A minibinder against Helicobacter pullorum thymidine kinase

The binder covers a largely hydrophobic surface of Helicobacter pullorum thymidine kinase, running from an exposed strand across short helices and loops, with basic residues at its rim.

Target sequence: MINLIIGSMKSGKSARLLETAYKLKSSLSKKEQDKVIFIRPSCDTRNFITRKVIDFNHKEILYGNEYTDLKDFDYIFIDEVQFFKKKYIQSLIANRKKKAGIFCAGLNADIKNKVWGNIATLIPFVSSIELLKANCDICGAKESAIYNIGDGKIGDNYKVVCPRCKIELN

Starting binder, 79 residues: QYFSLEKIDFDNAEEMLAFFPFFLQVIVYILNDDDDDGFGDKERRKRVIKLILKIFRFFRDNYYKFIYRDRERERKKKQ

In silico complex, binder last:
Amino acid sequence: MINLIIGSMKSGKSARLLETAYKLKSSLSKKEQDKVIFIRPSCDTRNFITRKVIDFNHKEILYGNEYTDLKDFDYIFIDEVQFFKKKYIQSLIANRKKKAGIFCAGLNADIKNKVWGNIATLIPFVSSIELLKANCDICGAKESAIYNIGDGKIGDNYKVVCPRCKIELN
Amino acid sequence: QYFSLEKIDFDNAEEMLAFFPFFLQVIVYILNDDDDDGFGDKERRKRVIKLILKIFRFFRDNYYKFIYRDRERERKKKQ
């Protein structure tokens, strides 16, 4: 079965995924705890998965990337799923019944609010979707922001906004 | 805050509505994706149709609840 977490930038998707992985591992027998792996794309250059919520050392979970053999793992956690190759996603879908659980997190849309292909490919095949929202950068409404705003330039002045603020900017 | 495609509960309805334009893009993407890479196009299309029908049925069956919640929010804002 595939479970998917999607949301905007700043929505806490990676923290939510990692928290789910630690909770699952803690609920497993000692024999099964080594069958949990956390996968990140090799192009992800961050030194940490999240800064805020995880107060336990996440180094107790095995980490891998798209080149890691999943044969010996039963519980697969995959962050930044939009950045993987399409064939990797197709293989996850084809083999989803061979795993006890597959848990993915990714951005719902790019900076231009266009759906990521890997996310769209996954959605028809998932068993559950969790939708996370950031706080609106304009009005401050909690857990409301789903849209990116910006001019598409390479830079750091992008904001996330709720539907109301998105409409009012037009 | 999530919903199951097999079981959509009331707490997820507001999030589903907020993400509806995104789900429309998903549908358009899948329907326009040419399957030159050998992925099963018929199975994917069948699942997309089922997804569309499930989402549409959910909104059809719950639209009164969305209207009531919207009125409740406006009433509270006026207080």

All structures are modeled, so every binding effect is a prediction rather than a measurement. Each design applies swaps to the parent, the best binder so far. Swaps always refer to binder residues, and their contact partners belong to the target.

Design 1. For the Phe22→His variant, predicted binding deteriorates sharply. In the parent, Phe22 of the first helix nestles among target Ile6, Asn108, Val115, Ile119 and Ile123. The variant has no reliable placement, perhaps because a polar ring is costly to bury there. The parent stays.

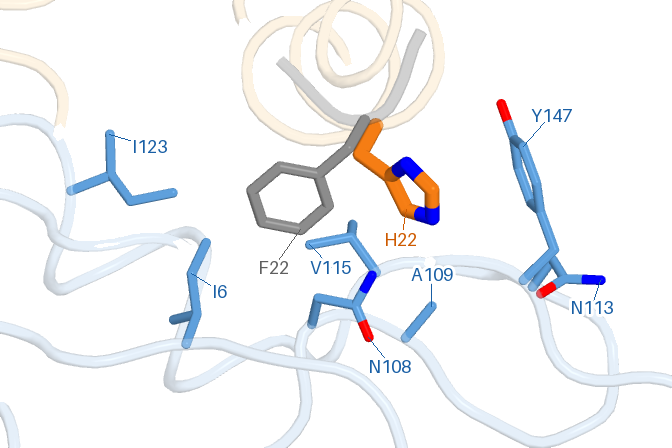
Phe22→His near target Ile6, Val115 and Ile123, with the old side chain gray, the new one orange and target residues blue. In every panel, a dashed line is a polar contact in that particular model; the text goes by what most predictions agree on, which may be fewer bonds.

Design 2. With Tyr2→Phe, Glu6→Lys, Gln25→Phe and Tyr29→Met, the binder is expected to bind much worse, and its position becomes uncertain. Binder residues 2 and 6 had no stable contacts, but Tyr29 lay against target Gly117 and Ala120, and Gln25 hydrogen-bonded to the backbone of Asn113 and Val115. Phenylalanine cannot make those bonds, one possible cause. The swaps are dropped.

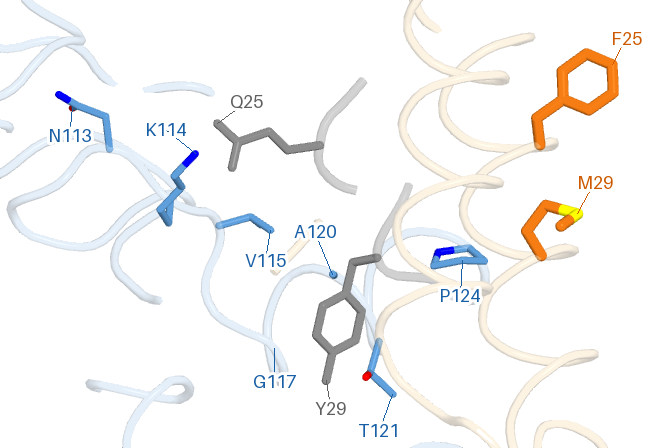
Gln25→Phe and Tyr29→Met, overlaid on the parent's pose, near target Asn113, Val115 and Ala120.

Design 3. For Phe19→Tyr with Phe22→Ile, the predicted binding outlook is neutral. Tyr19 trades target Lys133 and Ile146 for Ile129, keeps Leu131 and hydrogen-bonds to its backbone. The smaller Ile22 reaches only Ile6 and Leu131. Gains and losses may cancel, and the parent stays.

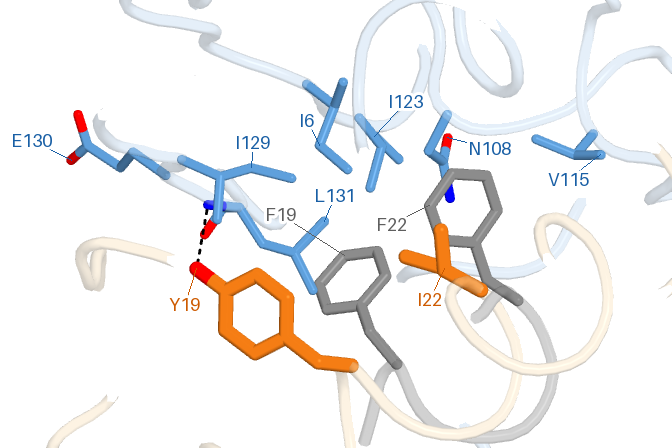
Phe19→Tyr and Phe22→Ile near target Ile6, Ile129 and Leu131.

Design 4. The model suggests that Phe22→Ile alone leaves affinity about where it was. Ile22 retains only target Ile6, while binder Phe19 exchanges Ile146 for Ile129 and Glu130, and binder Val26 gains Pro124. Given the histidine result, nonpolar character seems to matter more here than a ring. Phe22 is retained.

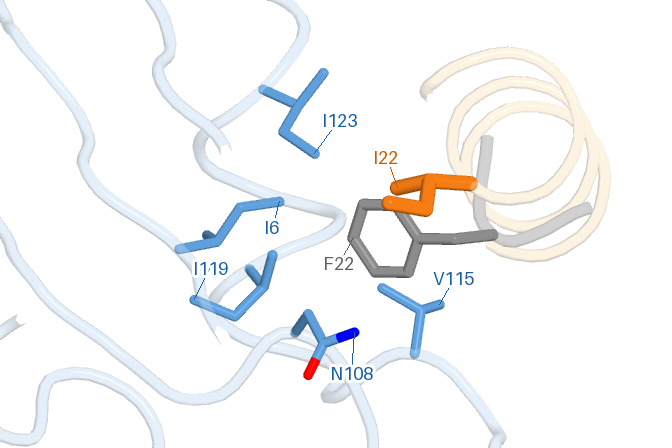
Phe22→Ile near target Ile6, Val115, Ile119 and Ile123.

Design 5. For the Val26→Leu variant, modeled binding weakens greatly. Val26, in the first helix, sits against target Ala120 and Ile123, and the variant finds no dependable pose. The longer side chain probably crowds a close fit. Valine stays.

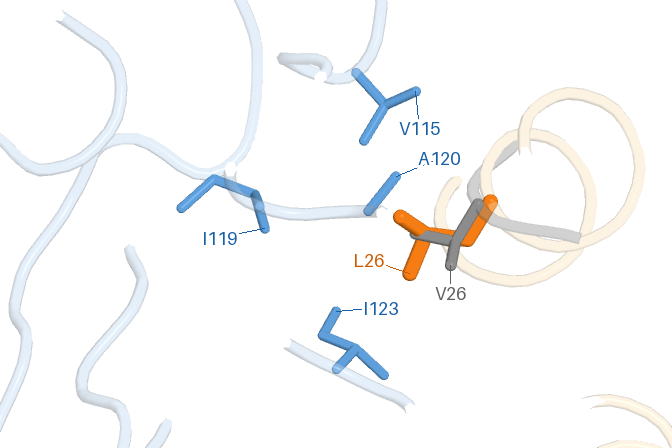
Val26→Leu near target Ala120 and Ile123.

Design 6. As for Glu6→Arg, Ala18→Gly, Phe23→Ile and Gln25→Val, the binder ends up with much poorer predicted binding and no settled position. Ala18 touched target Ile146, Phe23 grazed Ile129, and Glu6 had no regular partner. Gln25's hydrogen bonds are again removed, and glycine may loosen the helix, but the causes cannot be separated. None is kept.

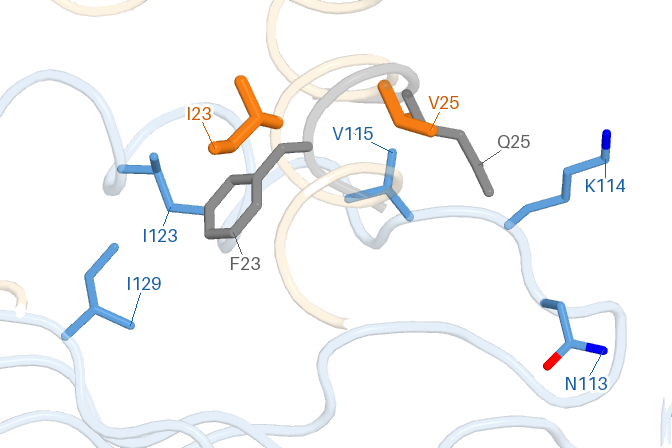
Gln25→Val and Phe23→Ile, overlaid on the parent's pose, near target Asn113, Val115 and Ile129.

Design 7. With Met16→Phe, Phe19→Trp, Phe23→Asp and Arg47→Trp, the computed outlook is strongly negative, with no trustworthy pose. Met16 had no lasting contact, but Phe19 rested on target Leu131, Lys133 and Ile146, and Arg47 on Pro124 and Phe125. Tryptophans may overfill these sites, or Asp23 may bring charge too near target Ile129. The parent stays.

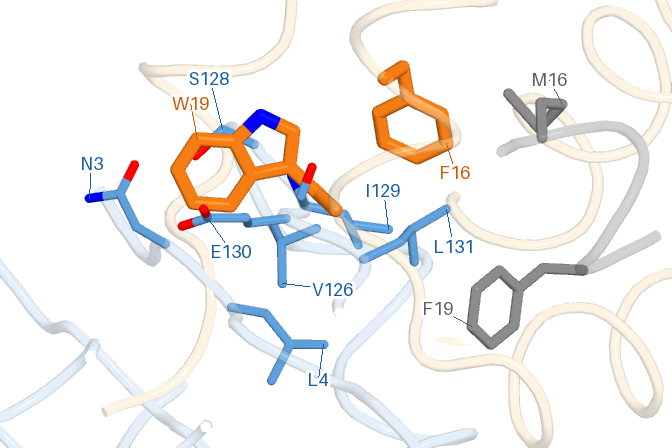
Phe19→Trp and Met16→Phe, overlaid on the parent's pose, near target Ile129, Glu130 and Leu131.

Design 8. The model suggests that Tyr2→Ser, Gly38→Glu, Phe39→Ile and Arg47→Ala together raise affinity. Two previously unengaged loop positions now make contact: Glu38 hydrogen-bonds to target Ser91 and Asn95, and Ile39 meets Gln90, Ile93 and Phe125. Ala47, in the second helix, keeps Pro124 and Phe125 without placing a positive charge beside target Arg96. Ser2 brushes Ser127, whose backbone now pairs with binder Ser4. Any of these could contribute, and this design becomes the parent.

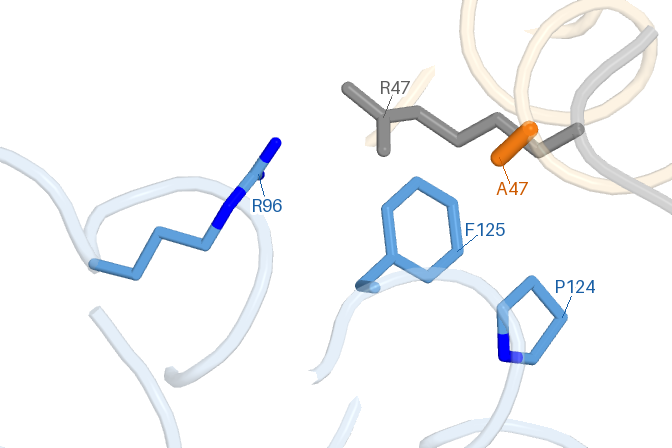
Arg47→Ala near target Arg96, Pro124 and Phe125.

Design 9. For the Val48→Thr variant, predicted binding improves. Either residue only skims target Pro124 from the second helix, and binder Ile30 loses Ala120, so the contacts do not explain the gain. Thr48 is carried forward.

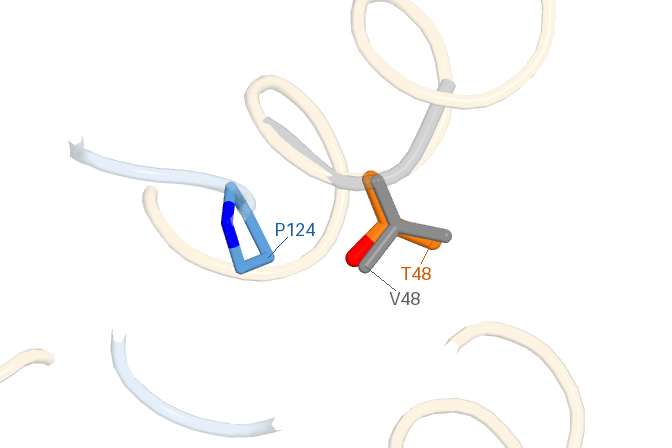
Val48→Thr near target Pro124.

Design 10. With Phe22→Leu and Glu38→Lys, the binder is expected to bind far worse. Leu22 holds only target Val115 and Ile123, while Lys38 gives up Ala94 and the hydrogen bond to Asn95, scarcely reaching Gln90. The binder shifts, and its Ser4 loses backbone pairing with target Ser127 and Ile129. Since isoleucine was tolerated at 22, reduced size alone is a doubtful explanation; the charge reversal near target Arg96 may contribute. Both are dropped.

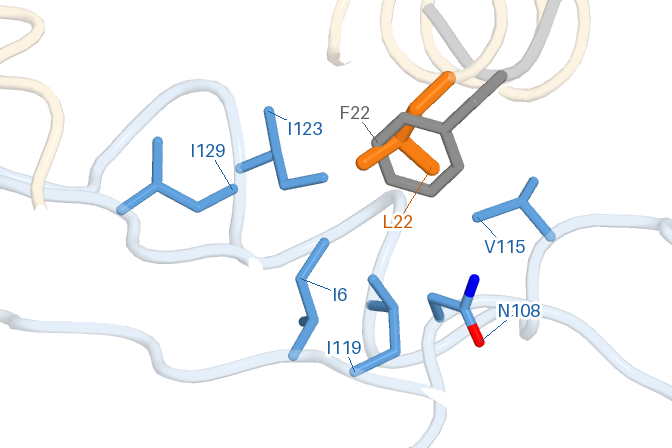
Phe22→Leu near target Ile6, Val115 and Ile123.

Design 11. For Phe3→Leu with Asp11→Asn, the predicted outlook is positive. Both lie in the binder's N-terminal loop. Leu3 keeps target Val126 and Ile129 and adds Ser128. Asp11 barely reached target Glu143, whereas Asn11 hydrogen-bonds to its backbone, plausibly helped by shedding a like charge. The pair enters the parent, their separate effects unknown.

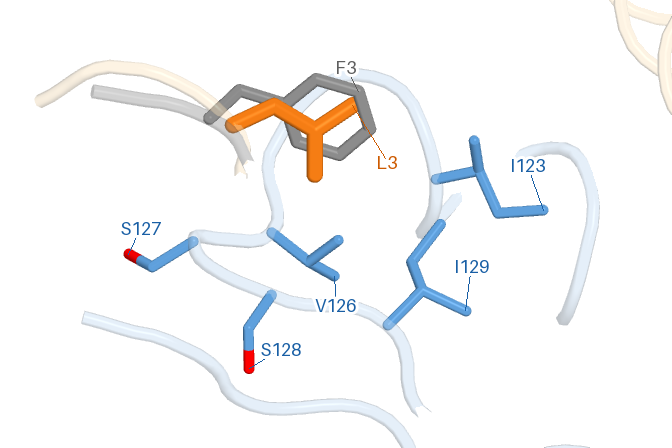
Phe3→Leu near target Val126, Ser128 and Ile129.

Design 12. The model suggests that Ser4→Asp lowers affinity. Ser4 lies against target Ser128 and forms backbone hydrogen bonds with Ser127 and Ile129; Asp4 hardly touches Ser127. Binder Leu5 also loses Ile129, and binder Lys7 loses Glu130 and its backbone bond to Leu131. Aspartate, a poor strand former, appears to peel this segment away. Serine stays.

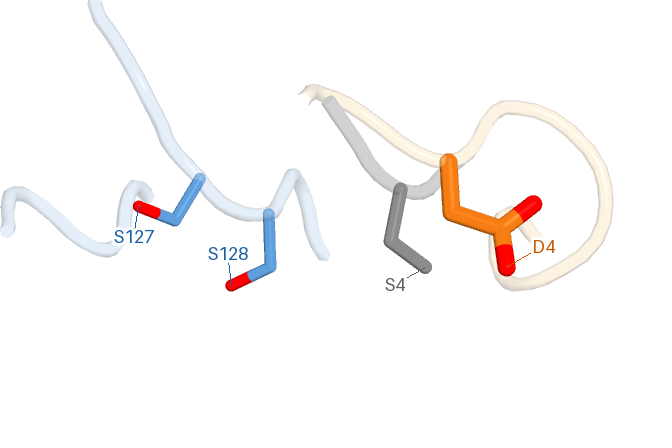
Ser4→Asp near target Ser127 and Ser128.

Design 13. For the variant with Glu14→Trp, Phe23→Leu, Gln25→Glu and Asp33→Pro, computed binding deteriorates. Trp14 settles against target Ile167, but Leu23 leaves Ile129, and Glu25 keeps the hydrogen bond to Val115 while losing that to Asn113. Two salt bridges disappear: binder Asp33 with target Lys86, and binder Glu15 with target Lys133. These polar losses may outweigh the new packing. The parent stays.

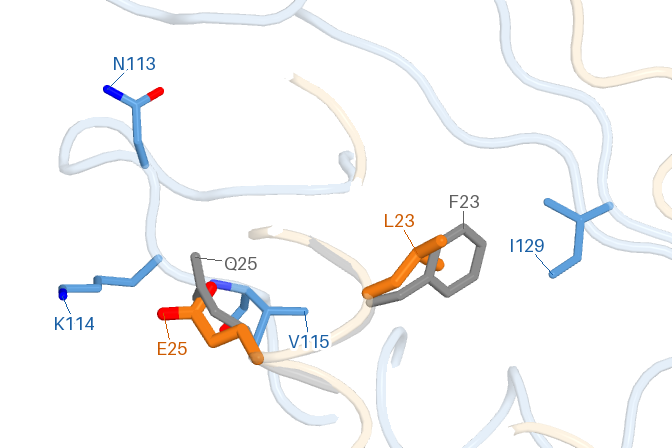
Gln25→Glu and Phe23→Leu near target Asn113, Val115 and Ile129.

Design 14. As for Asp36→Leu, Glu38→Tyr and Phe56→Lys, the binder ends up with better predicted binding. Tyr38 lies against target Gln90 and Ile93, replacing glutamate's hydrogen bonds to Ser91 and Asn95. Binder positions 36 and 56 have no consistent partners before or after, and binder Asp35 loses a salt bridge to target Lys86. The ring's packing is a plausible but unisolated cause. All three carry forward.

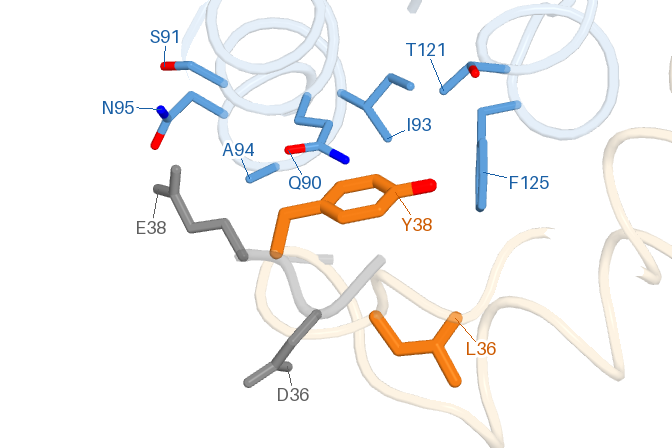
Glu38→Tyr and Asp36→Leu near target Gln90, Ile93 and Asn95.

Design 15. For Ile30→Val, the modeled outlook is neutral. Both side chains reach target Pro124 from the first helix, so the extra carbon seems dispensable. Ile30 is retained.

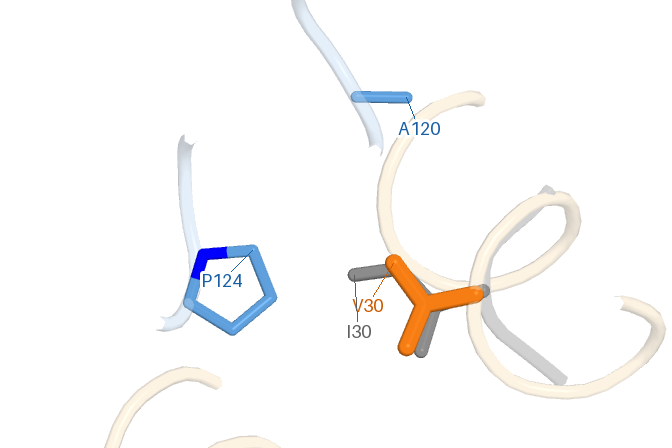
Ile30→Val near target Ala120 and Pro124.

Design 16. The model suggests that Tyr38→Ser leaves affinity lower than before. Serine still touches target Gln90 but no longer reaches Ile93, which supports a role for tyrosine's larger packing surface. Tyr38 stays.

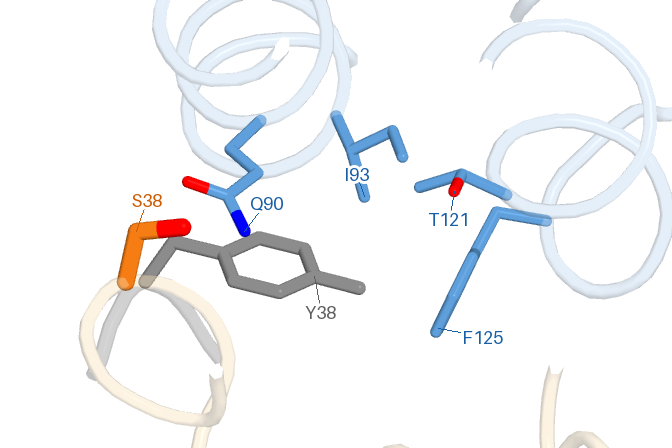
Tyr38→Ser near target Gln90 and Ile93.

Design 17. For the variant with Phe10→Gln, Phe19→Arg and Leu51→Met, predicted binding falls steeply, and no convincing pose emerges. Phe10 grazed target Lys133, Phe19 covered Leu131, and Leu51 rested on Ile123 and Pro124. A charge on the hydrophobic surface at Leu131 is a likely culprit, though it is not tested alone. The swaps are dropped.

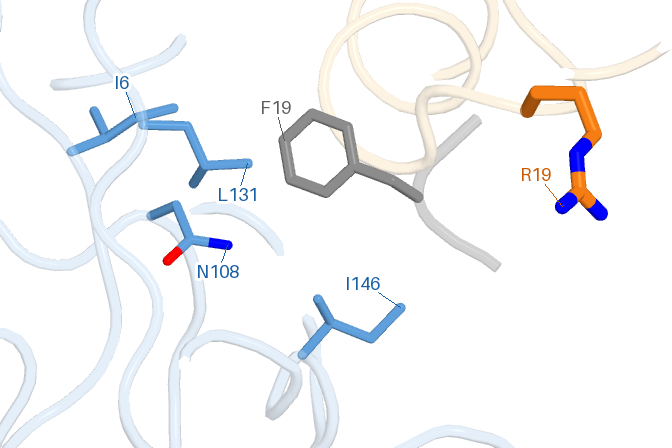
Phe19→Arg, overlaid on the parent's pose, near target Ile6, Leu131 and Ile146.

Design 14 is the best overall, with a confidently modeled interface and predicted binding far better than at the start. It carries Tyr2→Ser, Phe3→Leu, Asp11→Asn, Asp36→Leu, Gly38→Tyr, Phe39→Ile, Arg47→Ala, Val48→Thr and Phe56→Lys.

Final binder: QSLSLEKIDFNNAEEMLAFFPFFLQVIVYILNDDDLDYIGDKERRKATIKLILKIKRFFRDNYYKFIYRDRERERKKKQ

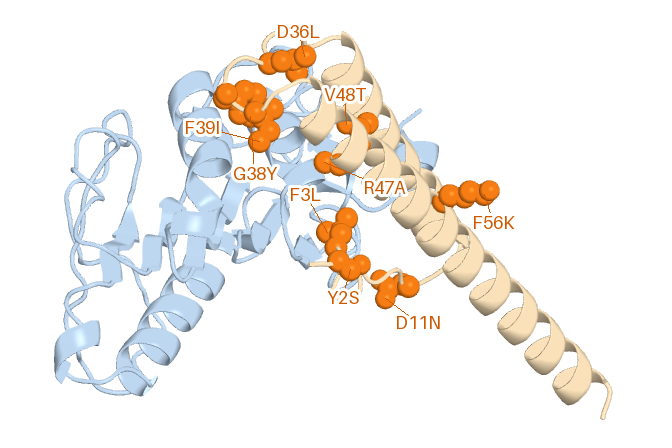
The final complex, with the target pale blue, the binder pale orange and side chains that differ from the start as orange spheres.

The predictions favor a nonpolar center on the binder: Phe or Ile at 22 facing target Ile6, compact Val26 against Ala120 and Ile123, and Phe or Tyr at 19 over Leu131. On one side, binder Ser4 and Lys7 pair with the target backbone from Ser127 to Leu131. On the other, a large side chain such as Tyr38 reaches target Ile93, while binder Ile39, Ala47 and Leu51 cover Ile123 to Phe125.

With less certainty, because they change only in groups, the predictions also favor binder Gln25 and Asn11 for hydrogen bonds to the target backbone, Asp33 opposite target Lys86, and no positive charge near target Arg96. The clearest choices to avoid are histidine at 22, leucine at 26, aspartate at 4 and serine in place of Tyr38.